The target is the SSB domain of single-stranded DNA-binding protein from Rickettsia conorii.

Target sequence: LNKVILIGNVGRDPEMRTTGEGKKIINLSLATTETWKDRITSERKERTEWHRVVIFSEGLVSVVERYVTKGSKLYIEGSLQTRKWNDNSGQEKYTTEVVLQNFNSQL

Starting nanobody, numbered sequentially: QVQLVESGGGLVQAGGSLRLSCAASGSLSSYFFIGWYRQAPGKQRELVAAIILQVNIIYADSVKGRFTLSRDNAKNTVYLQMNSLKPEDTAVYYCNVLSSNEYWGQGTQVTVSS

Folding the sequences together gives this model.
């Protein structure tokens, strides 16, 4: 099983891109914030994690393009994909993304 | 195959209220778009309110503050509470959901008399 569930806020307006096959995809940055009270100081604490989200689902791309902007709160379900690439010095680099491909209604 | 059944339309005087219901045959949690559109005679269909990606609720400017979108996941039903109705709200209201497929209800007429 490869499933990721996030609820968070969009960090900047979604970026639309077109693949070589002419298919529209969207890149977005989703922030998830955890808050708690520090056990020792009683201060409110926050931790924010940033997630790279890639949307391949054609219907969802259309909705996001029309209605989703910076600050929008979203619930997403997707899968983790890690892609490997080499930088200019030949070192291997890894980027992990949450991918929303097609809505897999069979889940 | 998902079926959507709208109800709650009717005739109401200006200033009145109606609550529209849309019962879905499948789980509402399966859709990344759940919403209401309306179409007045001679006009194009327009978005009224929607839940986007389960948690983001948007409203058309013309209905903000008067309409409230909500849902009951246990009943697979989405509701549009329409308050302070105006004659310009007169239209056929359609329920719409989107996942890998798009589904529409048959529509329910709302008529607001002056």
């Amino acid at each position: 099983l490869n499933k990721v569930i996030l609820i968070g806020n969009v960090g900047r307006d979604p970026e639309m891109r077109t693949t070589g096959e002419g298919k529209k995809i969207i890149n977005l940055s989703l922030a998830t914030t955890e808050t708690w009270k520090d056990r020792i100081t009683s201060e409110r604490k926050e931790r924010t994690e940033w997630h790279r989200v890639v949307i391949f689902s054609e219907g969802l791309v259309s909705v996001v393009e029309r209605y989703v902007t910076k600050g929008s709160k979203l619930y997403i379900e997707g899968s983790l994909q890690t892609r490997k690439w080499n930088d200019n010095s030949g070192q291997e680099k890894y980027t992990t993304e949450v991918v929303l491909q097609n809505f897999n209604s069979q889940l | 195959q998902v079926q959507l059944v709208e109800s709650g339309g009717g005739l109401v005087q200006a200033g009145g209220s109606l609550r529209l219901s849309c019962a879905a045959s499948g789980s509402l949690s399966s859709y990344f778009f759940i919403g209401w559109y309306r179409q007045a005679p001679g006009k194009q269909r327009e978005l009224v309110a929607a839940i986007i990606l389960q948690v983001n609720i948007i409203y058309a400017d013309s209905v903000k503050g008067r309409f409230t979108l909500s849902r009951d996941n246990a009943k697979n039903t989405v509701y549009l509470q329409m308050n302070s109705l105006k004659p310009e709200d007169t239209a056929v209201y359609y329920c719409n959901v989107l996942s890998s497929n798009e589904y529409w209800g048959q529509g329910t007429q709302v008529t607001v008399s002056s």

All structures and outcomes here are computational predictions, not experimental measurements.

Q: Round 1 is F32Y/I58T. The binder's Phe32, in CDR1, rests on the target's helical Gly59, Leu60 and Val63, and its Ile58, in CDR2, on target Tyr67. What happens to complex formation?

A: It is predicted to be disfavoured, so the starting design remains the current lead. No reliable pose emerges. Both mutations add polarity at hydrophobic contacts, and either could be responsible.

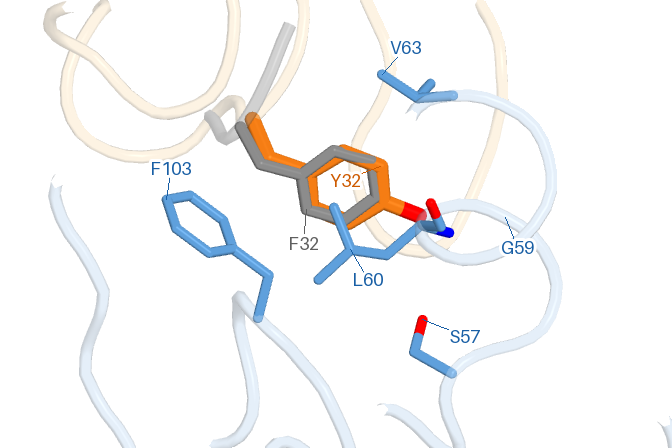
F32Y beside target Gly59, Leu60 and Val63, with the old side chain gray, the new one orange and target residues blue. Here and below, any dashes link polar atoms that lie close in one sampled model; the description keeps to bonds found in a majority of the models.

Q: Round 2 is S29T/S30L. In the binder, Ser29 has no steady partner, while Ser30 sits against target Phe103. Does affinity go up or down?

A: Up, by prediction, making this the current lead. Binder Thr29 grazes target Leu107, and binder Leu30 brushes target Phe103, Gln106 and Leu107. Extra nonpolar surface may help, though these contacts are faint.

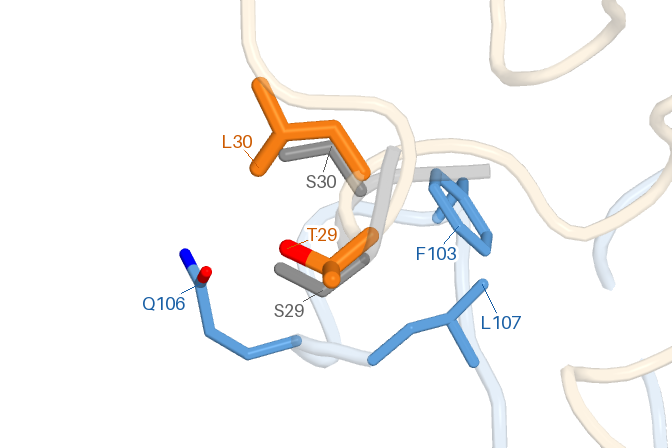
S29T/S30L near target Phe103, Gln106 and Leu107.

Q: Round 3 is Y31F/F32Y. Binder Tyr31 skims target Phe103, and binder Phe32 lies against target Gly59, Leu60, Val63 and Phe103. Does the pair favour or disfavour binding?

A: It disfavours predicted binding and is dropped. A hydroxyl effectively moves one position along, but without a dependable pose, the contacts cannot explain the loss.

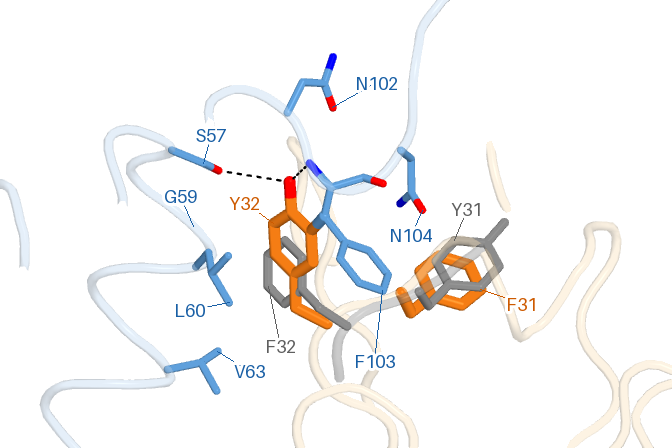
Y31F/F32Y with target Leu60, Val63, Phe103 and Asn104.

Q: Round 4 is T29L/L53S. Binder Thr29 just reaches target Leu107. Binder Leu53 nestles against target Leu60 and Leu74 and forms a backbone-to-backbone hydrogen bond with target Tyr75. Does this variant bind more tightly or more loosely than the current lead?

A: Far more loosely, the prediction says, with no convincing pose. Serine probably leaves leucine's hydrophobic space unfilled, although T29L may contribute.

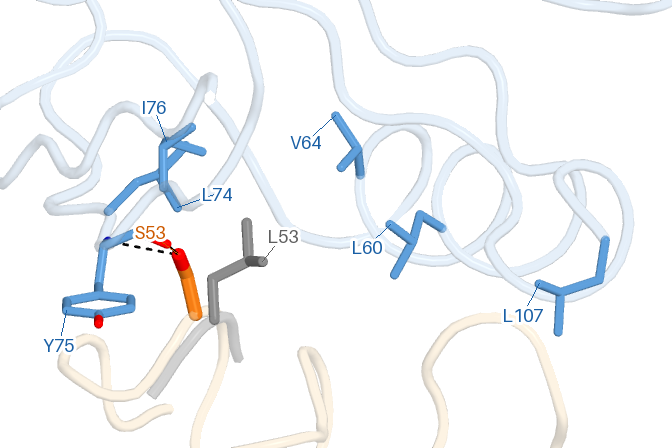
L53S among target Leu60, Leu74 and Tyr75.

Q: Round 5 is F32Y/L53Y. The binder's Phe32 covers the target helix and target Phe103, while its Leu53 bridges target Leu60 and the Leu74–Tyr75 strand. Is the interaction likely to be reinforced?

A: No, likely badly undermined, and the binder cannot be placed reliably. Tyrosine may be too bulky or polar for binder position 53, but this pair does not isolate it.

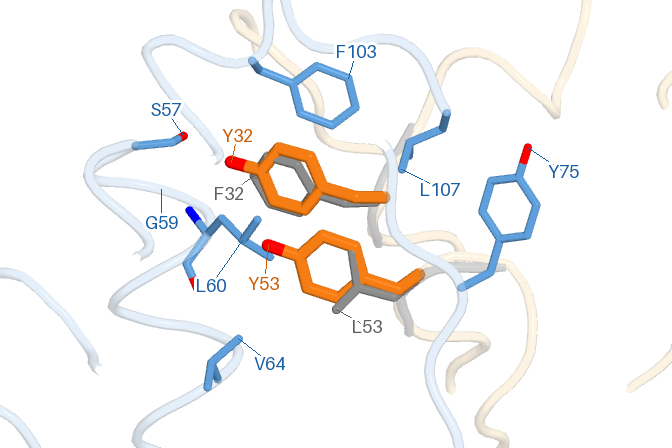
F32Y/L53Y laid onto the earlier design's pose, near target Leu60, Tyr75 and Phe103.

Q: Round 6 is F32N/Q54S. Binder Phe32 contacts the patch around target Leu60, and binder Gln54 leans on target Tyr75. Will the target be bound less tightly?

A: Yes, much less tightly in the prediction, which yields no trustworthy pose. Both replacements are smaller and polar, so lost packing is a plausible cause.

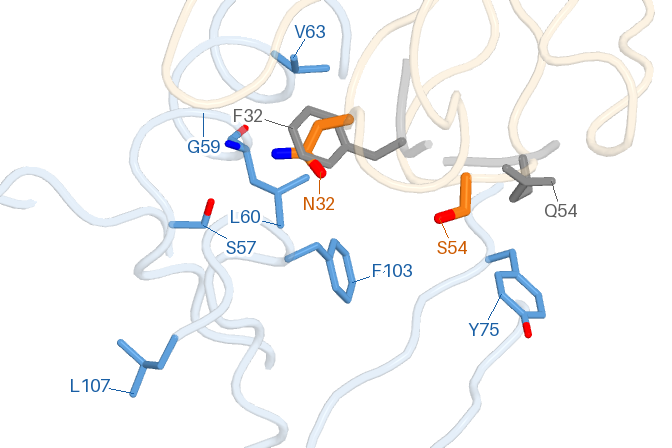
F32N/Q54S with target Leu60, Val63, Tyr75 and Phe103.

Q: Round 7 is F33L/V55F. Binder Phe33 touches target Val63 and Tyr67, while binder Val55 lies along the target strand at Lys73, Leu74 and Tyr75. How does complex formation respond?

A: It is predicted to be about unchanged, so the current lead stays. Binder Phe55 gains target Ile7 but loses Leu74, binder Leu33 keeps only target Val63, and binder Phe32 loses that same valine. Gains and losses may cancel.

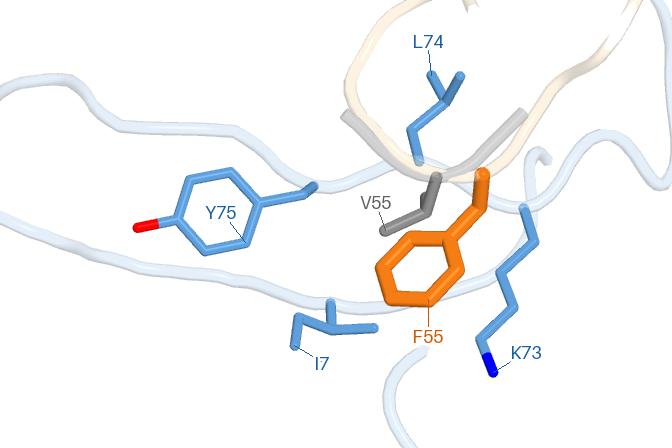
V55F beside target Ile7, Lys73, Leu74 and Tyr75.

Q: Round 8 is F32Y alone, changing the binder ring that meets target Gly59, Leu60, Val63 and Phe103. Does it favour or disfavour binding?

A: It strongly disfavours predicted binding, leaving the pose uncertain. In this version of the binder, one hydroxyl is enough to do harm, perhaps because the ring sits where a polar group is hard to accommodate.

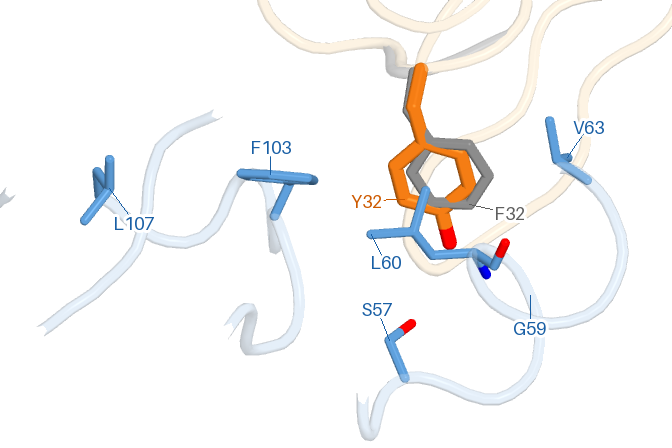
F32Y with target Gly59, Leu60, Val63 and Phe103.

Q: Round 9 is L30Y/N56V. Binder Leu30 lightly touches target Phe103, Gln106 and Leu107, and binder Asn56 grazes target Ser72, Lys73 and Leu74. Is binding tighter or looser than the current lead's?

A: Much looser, as computed, and no credible pose results. Such light contacts do not explain so large a loss.

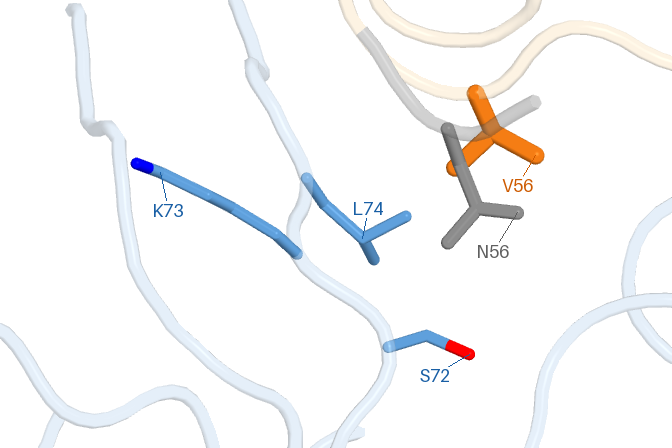
N56V near target Ser72, Lys73 and Leu74.

Q: Round 10 is V55F/N56V. Binder Val55 rests on target Lys73, Leu74 and Tyr75, with binder Asn56 at the fringe of target Ser72 through Leu74. Is this likely to reinforce the interaction?

A: Yes, it is predicted to, and both mutations are kept. Binder Phe55 adds target Ile7 while retaining the strand contacts, and binder Val56 adds a light touch on target Tyr67, though the binder's Phe33 and Leu47 come off that tyrosine. Broader hydrophobic coverage of the strands may explain the gain. It also casts suspicion on L30Y in round 9.

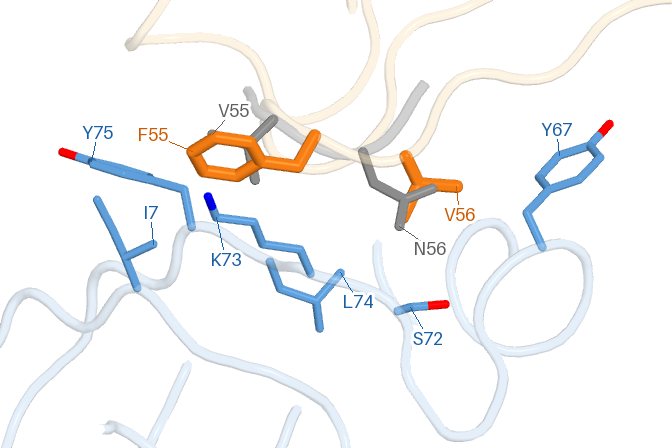
V55F/N56V with target Ile7, Tyr67 and Ser72 through Tyr75.

Q: Round 11 is Y31F/I58V. Binder Tyr31 now has no steady target contact, and binder Ile58 presses on target Tyr67. Will the target be held less tightly?

A: No, it is modelled as held more tightly, and this becomes the current lead. Binder Phe31 brushes target Phe103 and Asn104, while binder Val58 stays on target Tyr67. Trimming these side chains may ease the fit, but neither earns the credit alone.

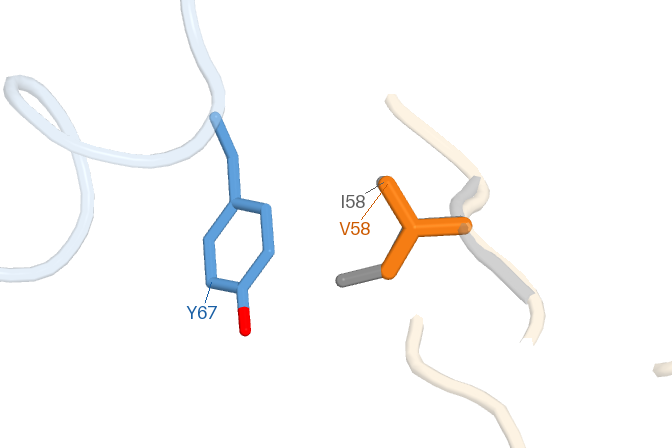
I58V beside target Tyr67.

Q: Round 12 is F32I/V58I. Binder Phe32 sits on target Gly59, Leu60, Val63 and Phe103, and binder Val58 on target Tyr67. What is your forecast for complex formation?

A: It is predicted to be heavily disfavoured, without a reliable pose. Branched isoleucine may substitute poorly for a flat ring, and V58I also undoes part of the previous round.

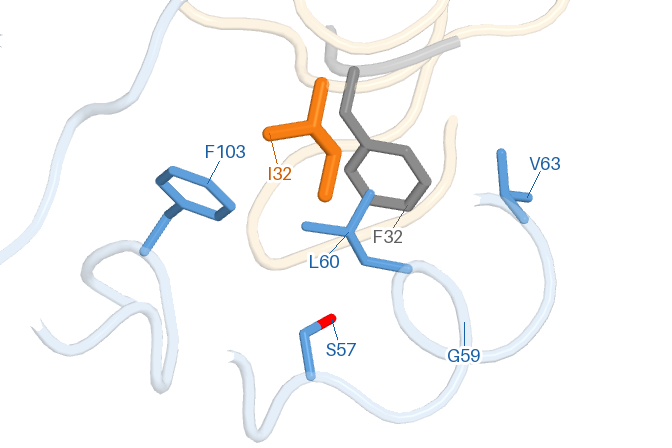
F32I with target Gly59, Leu60, Val63 and Phe103.

Q: Round 13 is L30N/I52L. Binder Leu30 now lies against target Asn104 and hydrogen-bonds to it through the backbone. Binder Ile52 contacts target Val63 and Tyr67. Which way does affinity move?

A: Predicted affinity goes sharply down, and the pose is unresolved. Lost nonpolar surface at binder position 30, or altered branching at 52, could be the cause.

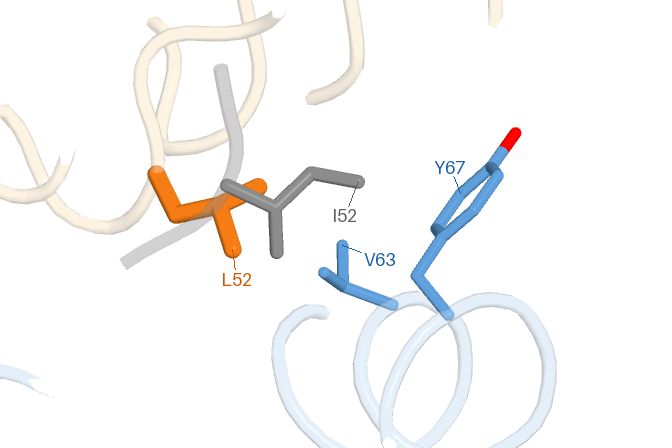
I52L beside target Val63 and Tyr67.

Q: Round 14 applies F32Y to the current lead, whose Phe32 meets target Gly59, Leu60, Val63 and Phe103. Is binding favoured or disfavoured?

A: Predicted binding is favoured, and the mutation is kept. Binder Tyr32 touches the same residues, so the contacts do not explain the reversal from round 8. The binder has since acquired Y31F/V55F/N56V/I58V, which may seat the ring so that its hydroxyl fits.

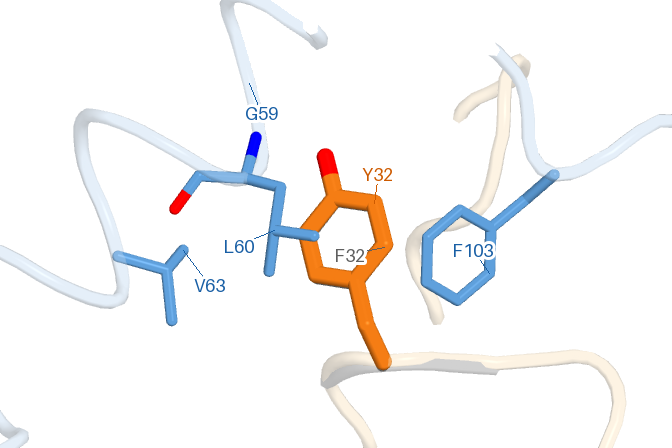
F32Y among target Gly59, Leu60, Val63 and Phe103.

Q: Round 15 is F33L/I34L. Binder Phe33 rests on target Val63, while binder Ile34 makes no steady target contact. Does this variant bind more tightly or more loosely than the current lead?

A: Far more loosely, by prediction, so it is dropped. Binder Leu33 keeps target Val63, and binder Leu34 still lacks a partner. Binder Tyr32, however, loses target Gly59 and Val63, even as the binder's Leu47 and Leu98 pick up target Tyr67 and Gly59, respectively. The pair may shift CDR1 on the helix.

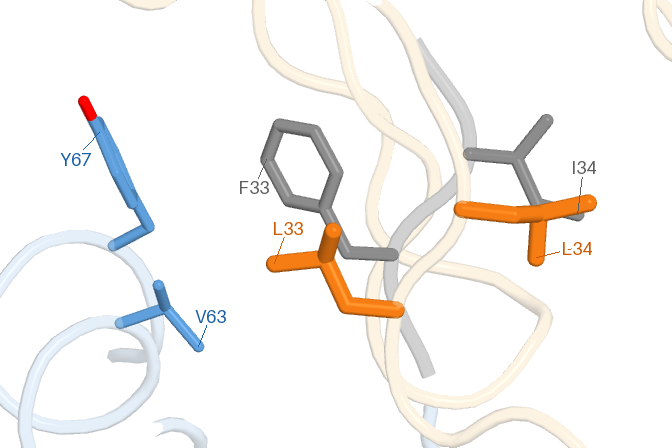
F33L/I34L with target Val63 and Tyr67.

Q: Round 16 is L30M/F55L. Binder Leu30 now only skims target Phe103, and binder Phe55 spans target Ile7, Lys73, Leu74 and Tyr75. Is the interaction likely to be reinforced?

A: No, it is predicted to be severely undermined, with no dependable pose. Leucine may fit the strands less well than the ring does, though L30M could share the blame.

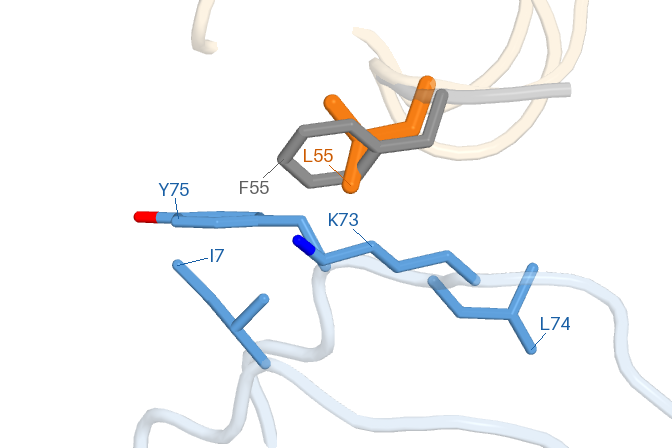
F55L beside target Ile7, Lys73, Leu74 and Tyr75.

The best design comes from round 14, carries S29T/S30L/Y31F/F32Y/V55F/N56V/I58V, and is predicted to bind far better than the start, with a confidently modelled interface.

Final sequence: QVQLVESGGGLVQAGGSLRLSCAASGSLTLFYFIGWYRQAPGKQRELVAAIILQFVIVYADSVKGRFTLSRDNAKNTVYLQMNSLKPEDTAVYYCNVLSSNEYWGQGTQVTVSS

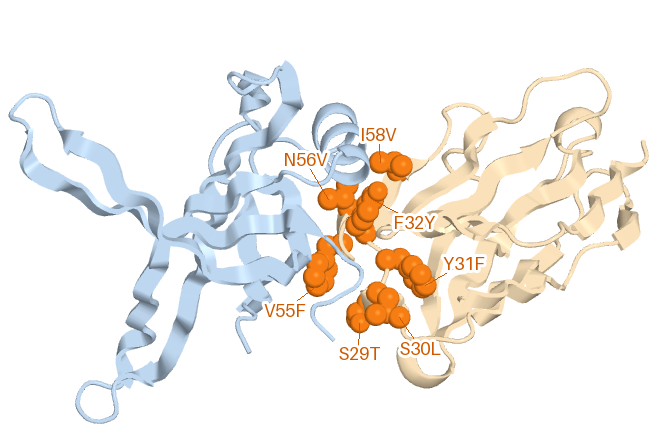
The whole final complex, with the target pale blue, the binder pale orange and side chains that differ from the start as orange spheres.

The predictions favour a largely hydrophobic face built from CDR1 and CDR2. Against the target's Gly59, Leu60, Val63 and Phe103, they favour an aromatic ring at binder position 32, with tyrosine preferred only in the later background. The binder's Phe33, Ile52 and Val58 extend that cover over target Val63 and Tyr67.

Along the target's strands, they favour binder Leu53, with its backbone hydrogen bond to target Tyr75, binder Gln54 against that same tyrosine, and binder Phe55 reaching target Ile7, accompanied by valine at binder position 56.

The changes to avoid in the binder appear to be removing the rings at 32 or 55, putting serine or tyrosine at 53, replacing Leu30, and combining F33L with I34L. Most of that evidence comes from paired mutations, and as F32Y shows, a side chain's predicted value can depend on the rest of the binder.